The binder covers a mostly helical surface of its target, an HTH dtxR-type domain-containing protein from the Terrabacteria group. Leucine, tyrosine, cysteine and proline side chains offer places to pack, among charged glutamates, aspartates and lysines. All structures and binding effects described here are predicted by computation, and none has been measured at the bench.

Target sequence: MEMEKKLTESIEDYIETIYLDFSQDNRGVRITDLAQAMGVSKASANDAVKKLKSLGYVEHERYGQIYLTDSGEAMGIKIYEKHCIITKFLNQVLDVSPKVAENDACCIEHIISDETFEKMKAYLKDNE

Starting binder sequence: MSPDERAFERFARLLRRAMPERELRSLLRRALRLIRFNASLAEIGFYWLREYLEEELRGSGDYREMREPFDFMARRYREPGVDFARYFRAFLR

Predicted structure:
Amino acid sequence: MEMEKKLTESIEDYIETIYLDFSQDNRGVRITDLAQAMGVSKASANDAVKKLKSLGYVEHERYGQIYLTDSGEAMGIKIYEKHCIITKFLNQVLDVSPKVAENDACCIEHIISDETFEKMKAYLKDNE
Amino acid sequence: MSPDERAFERFARLLRRAMPERELRSLLRRALRLIRFNASLAEIGFYWLREYLEEELRGSGDYREMREPFDFMARRYREPGVDFARYFRAFLR
Repeated sequence: MEMEKKLTESIEDYIETIYLDFSQDNRGVRITDLAQAMGVSKASANDAVKKLKSLGYVEHERYGQIYLTDSGEAMGIKIYEKHCIITKFLNQVLDVSPKVAENDACCIEHIISDETFEKMKAYLKDNE
Repeated sequence: MSPDERAFERFARLLRRAMPERELRSLLRRALRLIRFNASLAEIGFYWLREYLEEELRGSGDYREMREPFDFMARRYREPGVDFARYFRAFLR
């Protein structure tokens, strides 16, 4: 049985969390607050931030807070939209219960192709 | 304090009595992801909360008490100028 760590520590989950919980209030991120939000150790959060910085998604200030770059913010917006649109599709088109739909969307948002996502989004728009 | 804020504060206080802090914050964070997106997703978010509460807290006195403030919010989230997302965010800071 594969551990569930990859879903809770995935780079995309970190970006989305920084975007939703911190950046929208013009707040930077402290490692301790990010670790608490992700449910991981401080060491794990620090390793993720180093990776995010190497990929160009965050900027890290000495003694300071961590901020999303423009590309990091764009990625956060994209992942958040996927979460919401997939949840809505599963619930309103497929009649999946809200609890199951939200839970499944959390996983699907990280693996779905752009083609599939755009067709789901278009279907919802056409059936509004 | 506004009626909307009062309803949220009552709801959150009753949740705190009914579950551990980590579970409470996780629940509200997950609901907020849906509620803050747009009106359609806010509907799903409140429906998700109702389903969760019915499944996890059914039969408890705290659940019976939180129905009133919950239903107040669930009726009003579509009203112009109403933004429950800000109360969720303030609580989670």

The binder is a 93-residue minibinder that meets the target mainly through its second and third helices. Helix 2 lies against target residues including L20, Y80 and H83, while helix 3 runs past target K88, P98 and K99. Each candidate is made from the best design so far and compared with it.

The first candidate changes E to Q at position 55, in binder helix 3, where the glutamate forms a salt bridge with target K99. My read on the prediction is a probable loss in affinity. No reliable pose emerges for Q55. Glutamine keeps roughly the shape of glutamate without its charge, so a weaker attraction to the lysine is the likely cause.

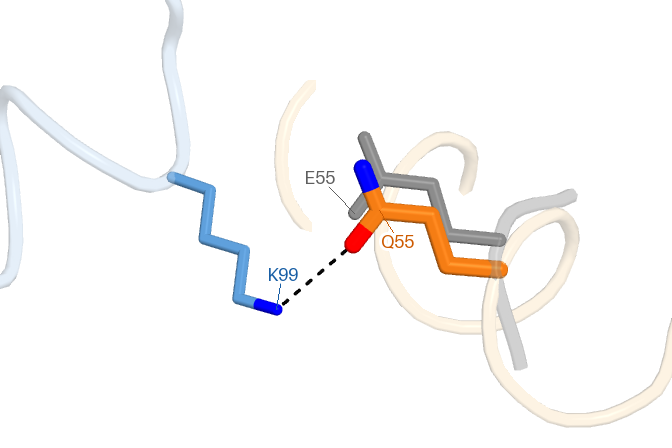
E to Q at position 55 beside target K99, with the old side chain in gray, the new one in orange and the target residue in blue. In every panel, a dashed line is a polar contact in that particular model; the text counts only contacts that most of the models share.

Next is W to H at position 48, where the helix 3 tryptophan rests against target P98 and K99. Set against the best design so far, this variant has far inferior predicted binding. Its placement is too uncertain to assign contacts. The smaller, more polar histidine probably cannot cover the proline ring and the lysine's carbon chain as well.

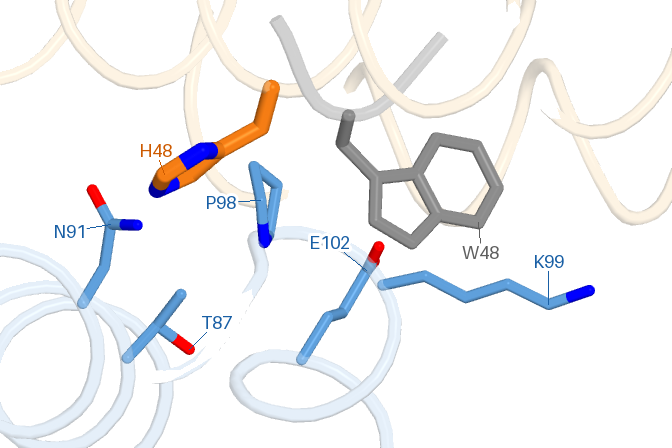
W to H at position 48, with target P98, K99 and E102.

Another candidate changes E to Y at position 55, the partner of target K99. For binding to the target, the substitution is predicted to be severely detrimental. The model cannot place the variant with confidence. Tyrosine removes the charge, as glutamine does, and its bulk may account for the larger penalty.

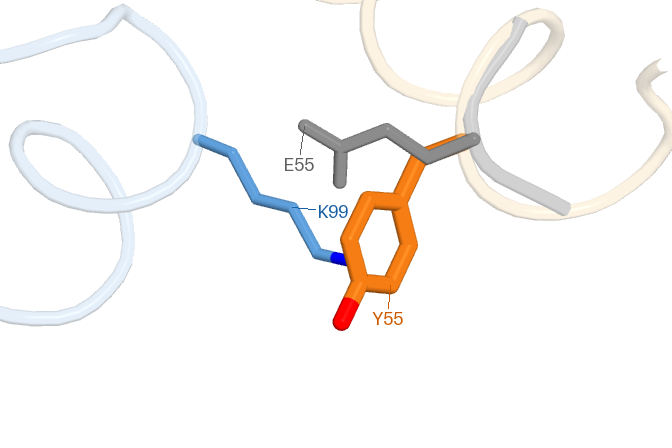
E to Y at position 55 near target K99, with the variant laid onto the earlier design's pose.

I to V at position 44 alters a helix 3 residue that sits against target K88 and Q92. Think of it as a major downgrade to modelled binding. There is no dependable pose to inspect. Valine is only one carbon smaller, which suggests that the packing here needs the full reach of isoleucine.

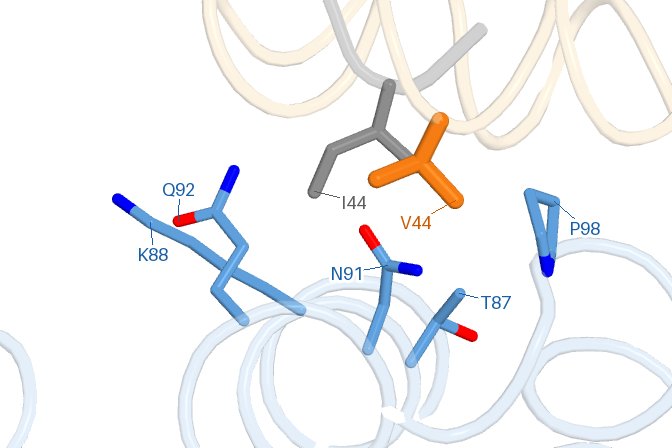
I to V at position 44, with target K88, N91 and Q92.

E to K at position 55 reverses the charge facing target K99. With this substitution applied, binding is expected to be greatly reduced. The new contacts are unresolved, but two lysines would plausibly repel each other. All three replacements tried here are consistent with a need for negative charge.

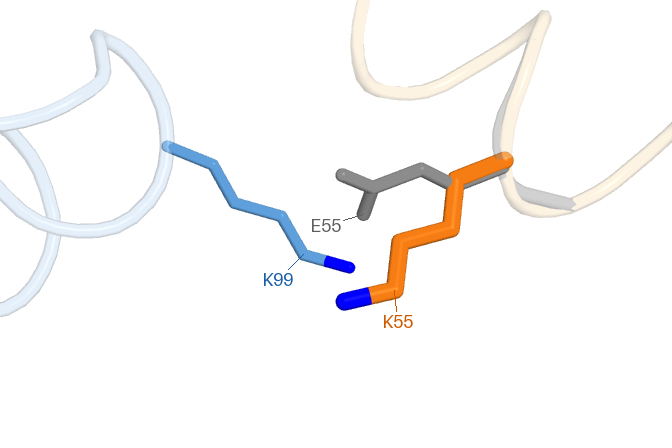
E to K at position 55 near target K99, superimposed on the earlier design's pose.

In helix 2, the next candidate changes R to F at position 36. The arginine hydrogen bonds to target Q24 and the backbone of target L20, and leans on target Y80. I read the computed result as a probable large loss in affinity. No trustworthy pose is available. Phenylalanine could in principle pack against a tyrosine, but its ring cannot supply either hydrogen bond, which may explain the loss.

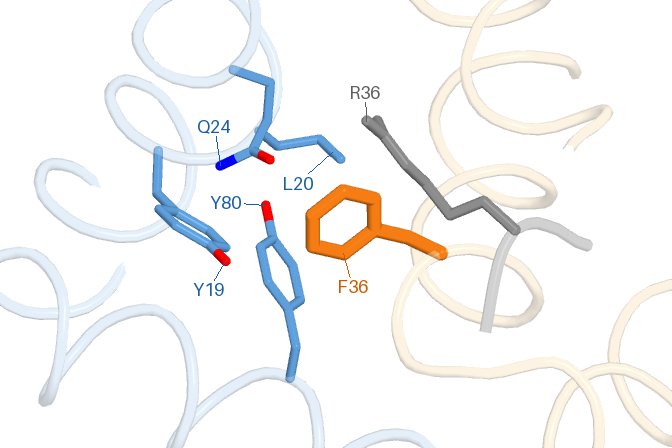
R to F at position 36, with target L20, Q24 and Y80.

One turn away is R to W at position 33. This arginine forms salt bridges with target E16 and E109, lies against target L20 and H83, and makes a hydrogen bond to that histidine and a backbone hydrogen bond to target Y80. Compared with the best design so far, the variant is inferior in predicted binding. Tryptophan keeps the packing and the backbone bond and also touches target E16. Both salt bridges and the bond to the histidine disappear, and binder R36 loses its bond to target L20. Packing alone apparently cannot replace this polar network.

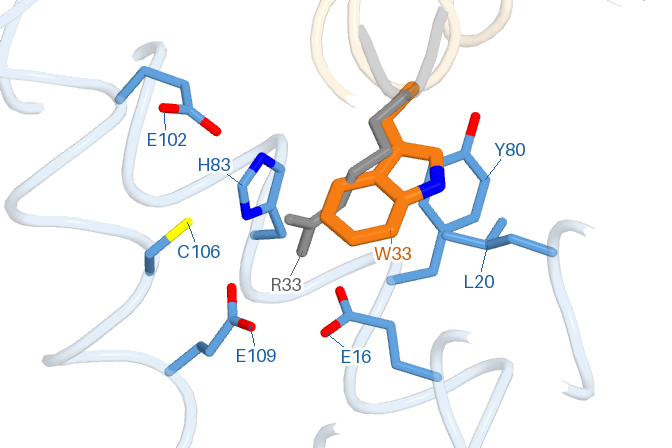
R to W at position 33, with target E16, L20, Y80, H83 and E109.

N to D at position 38 falls in the loop between helices 2 and 3, where the asparagine makes no consistent contact with the target. For predicted binding, the substitution is strongly beneficial, and this candidate becomes the best design so far. D38 forms a salt bridge with target K88, whose side chain already lies against binder helix 3. The gain probably comes from adding a complementary charge with almost no change in shape.

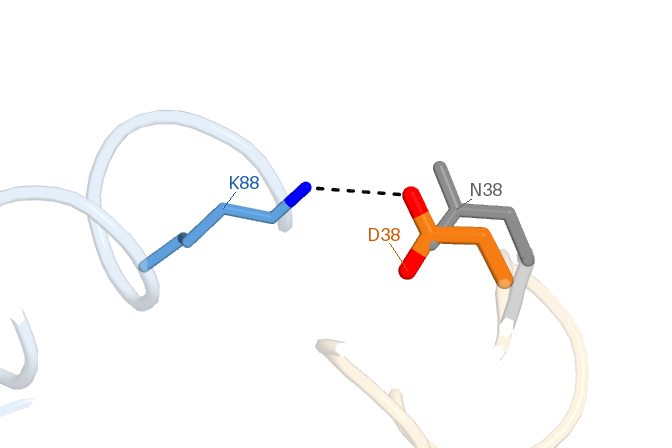
N to D at position 38, beside target K88.

With D38 carried forward, the next substitution is L to Y at position 41. This helix 3 leucine nestles against target C84, T87 and K88. The change amounts to a steep downgrade in computed binding. Tyrosine touches target C84, I85 and K88, and the surrounding contacts shift. Binder L34 gains target C84 and binder E56 pairs with target K99, but the D38 salt bridge goes, as does the packing of binder I44 on target N91 and binder Y47 on target P98. The ring may be too large to let the helix sit as before.

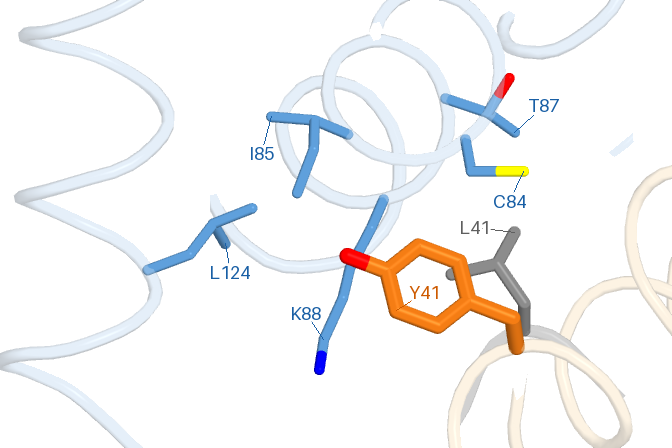
L to Y at position 41, with target C84, I85, T87 and K88.

D to L at position 38 replaces the loop aspartate that pairs with target K88. With leucine in place, modelled binding is sharply reduced. The pose is uncertain, but a nonpolar side chain cannot form the salt bridge and may also suit this short loop poorly.

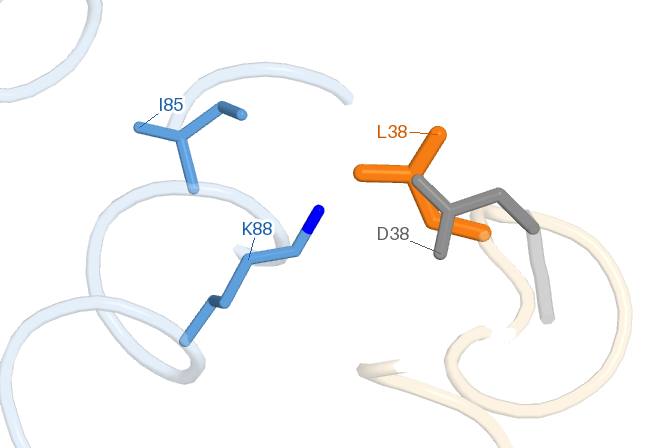
D to L at position 38 near target I85 and K88, laid onto the earlier design's pose.

D to E at position 38 lengthens the same partner of target K88 by one carbon. Here my read on the prediction is a probable drop in affinity. E38 still forms the salt bridge, so the contacts do not explain the difference. The longer side chain may give up more freedom on binding, or fit the loop less well.

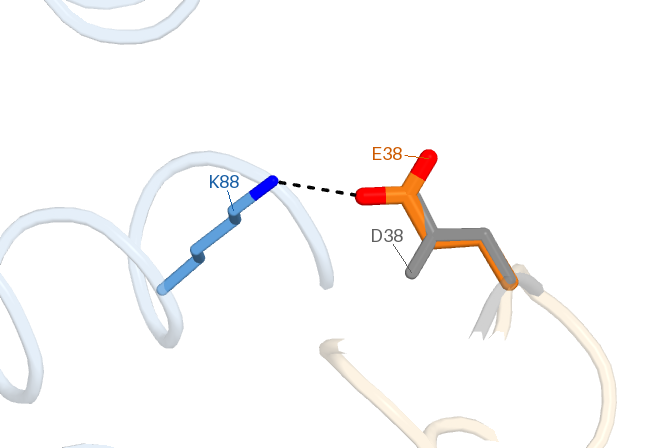
D to E at position 38, beside target K88.

F to Q at position 37 changes the end of helix 2, where the phenylalanine covers target Y80, E81 and C84 and makes a backbone hydrogen bond to that tyrosine. Set beside the best design so far, the variant is predicted to bind far less well. Glutamine hydrogen bonds to target Y80 and still touches it and target C84, but no longer reaches target E81. New contacts appear elsewhere, including a hydrogen bond from binder W48 to target E102. They seem not to make up for the broad nonpolar face of the ring.

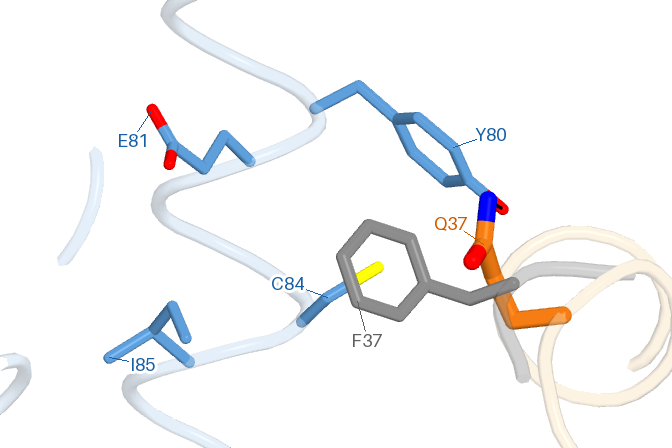
F to Q at position 37, with target Y80, E81 and C84.

Next comes W to F at position 48, where the tryptophan now lies against target P98, K99 and E102. For binding to the target, this is computed to be beneficial, and F48 joins D38 in the best design so far. Phenylalanine keeps all three contacts. Binder R29 and E51 gain hydrogen bonds to target T17 and S97, respectively, and binder R30 settles against target E102, although the D38 salt bridge drops out. Given the histidine result, a smaller ring seems to help provided it stays hydrophobic.

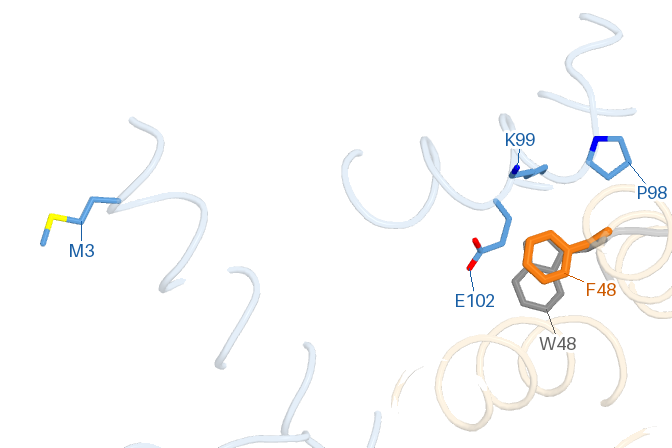
W to F at position 48, with target P98, K99 and E102.

R to P at position 33 replaces the arginine that bridges to target E16 and E109 and contacts target L20, Y80 and H83. Think of this as a severe downgrade to predicted binding. The model settles on no reliable arrangement. Proline removes the charged group and lacks the backbone NH that a helix uses for hydrogen bonding, so it probably distorts helix 2 as well.

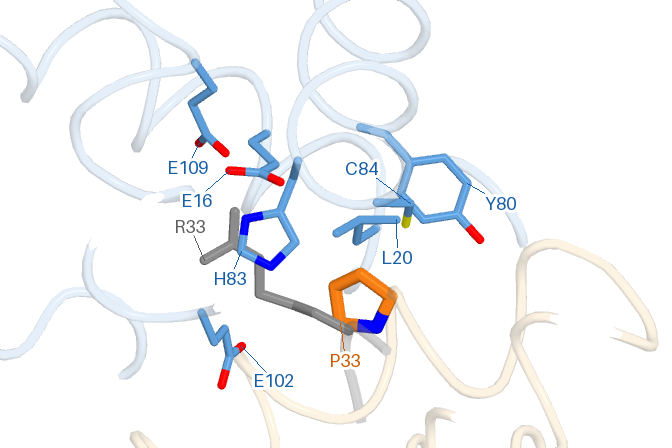
R to P at position 33, with target E16, L20, Y80, H83 and E109.

L to Y at position 41 is now tried alongside F48, in a design where the leucine touches target C84 and K88. With tyrosine in place, expected binding is again greatly reduced. The ring adds target I85, binder L34 trades target E102 for C84, and binder I44 loses target N91. The D38 salt bridge is already absent here, so crowding is a more plausible common cause for the two tyrosine results than loss of that bridge.

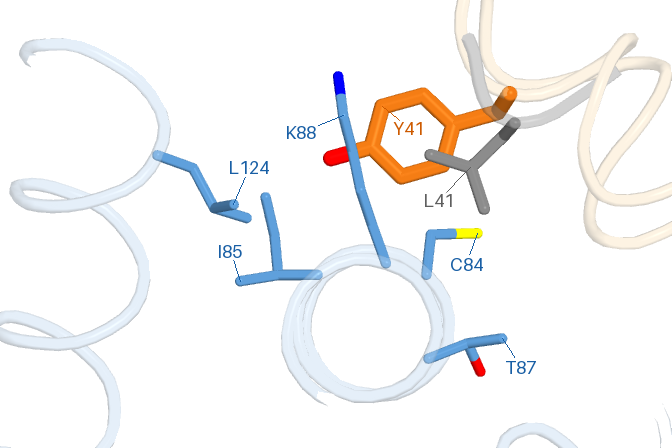
L to Y at position 41 in the F48 design, with target C84, I85, T87 and K88.

Y to G at position 47 removes a helix 3 side chain that rests on target P98. My read on this prediction is a probable gain in affinity, and G47 is carried forward. Glycine only grazes the proline, while binder E51 now packs against it and the bridge from binder D38 to target K88 returns. Binder R29 and S40 lose hydrogen bonds to target T17 and K88, respectively, and binder I44 leaves target Q92. These mixed changes give no clear explanation. Glycine usually destabilizes a helix, but removing the ring may let this one sit more comfortably on the target.

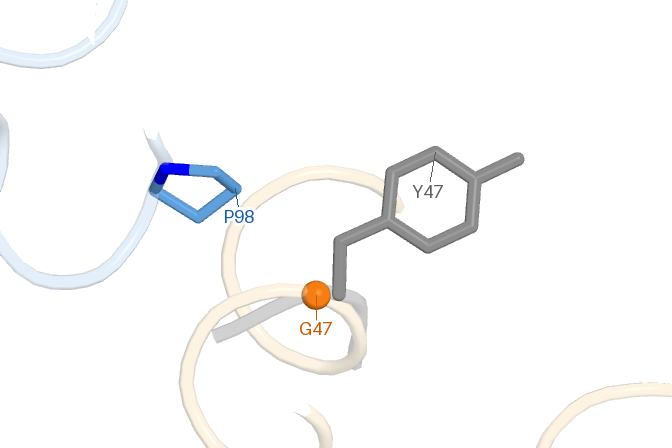
Y to G at position 47, beside target P98.

Y to E at position 52 changes a helix 3 residue that only brushes target K99. Against the best design so far, its predicted binding is about the same, and Y52 stays. E52 lies against the lysine and binder F48 regains target P98, but binder E56 loses its salt bridge with target K99. With several acids already around that lysine, another may simply redistribute the contacts.

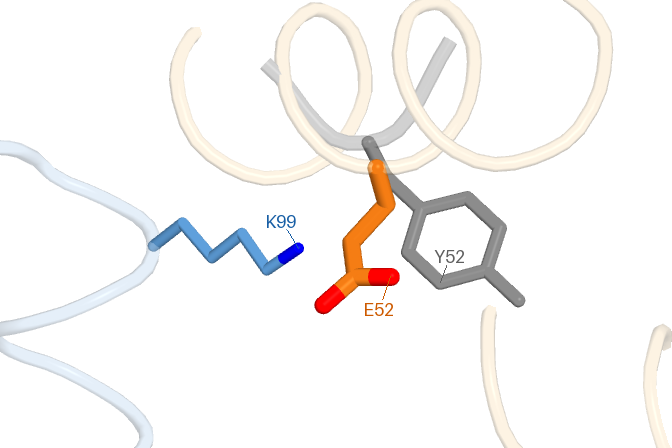
Y to E at position 52, beside target K99.

The best design overall carries N to D at position 38, Y to G at position 47 and W to F at position 48. Its predicted binding is far better than that of the starting design, and its interface is modelled with confidence.

Final binder sequence: MSPDERAFERFARLLRRAMPERELRSLLRRALRLIRFDASLAEIGFGFLREYLEEELRGSGDYREMREPFDFMARRYREPGVDFARYFRAFLR

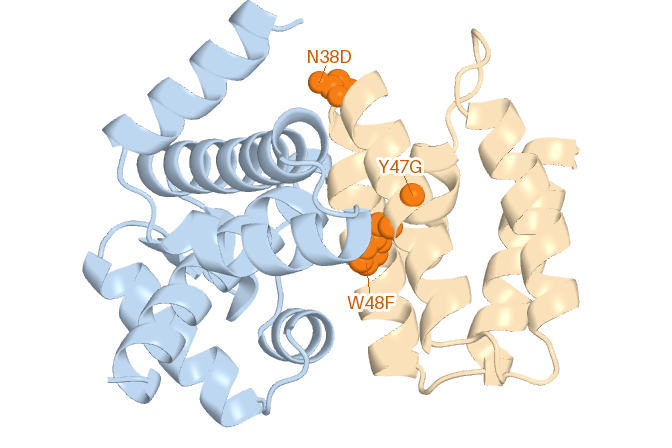
The whole final complex, with the target in pale blue, the binder in pale orange and the side chains that differ from the start as orange spheres.

Against this target, the predictions favor closely fitted hydrophobic packing bordered by complementary charges. On binder helix 2, they favor arginine at 33 for target E16 and H83, arginine at 36 for target Q24 and Y80, and phenylalanine at 37 over target Y80, E81 and C84. On helix 3, they favor leucine at 41 and isoleucine at 44 around target K88, with glycine over tyrosine at 47 and a compact hydrophobic ring at 48 near target K99 and E102. The two target lysines are best met by acids, a short aspartate at binder position 38 for K88 and a glutamate at 55 for K99. The predictions argue against removing or reversing those charges, trading the arginines for rings, putting proline at 33, placing polar side chains at 37 or 48, enlarging 41 to tyrosine or shortening 44.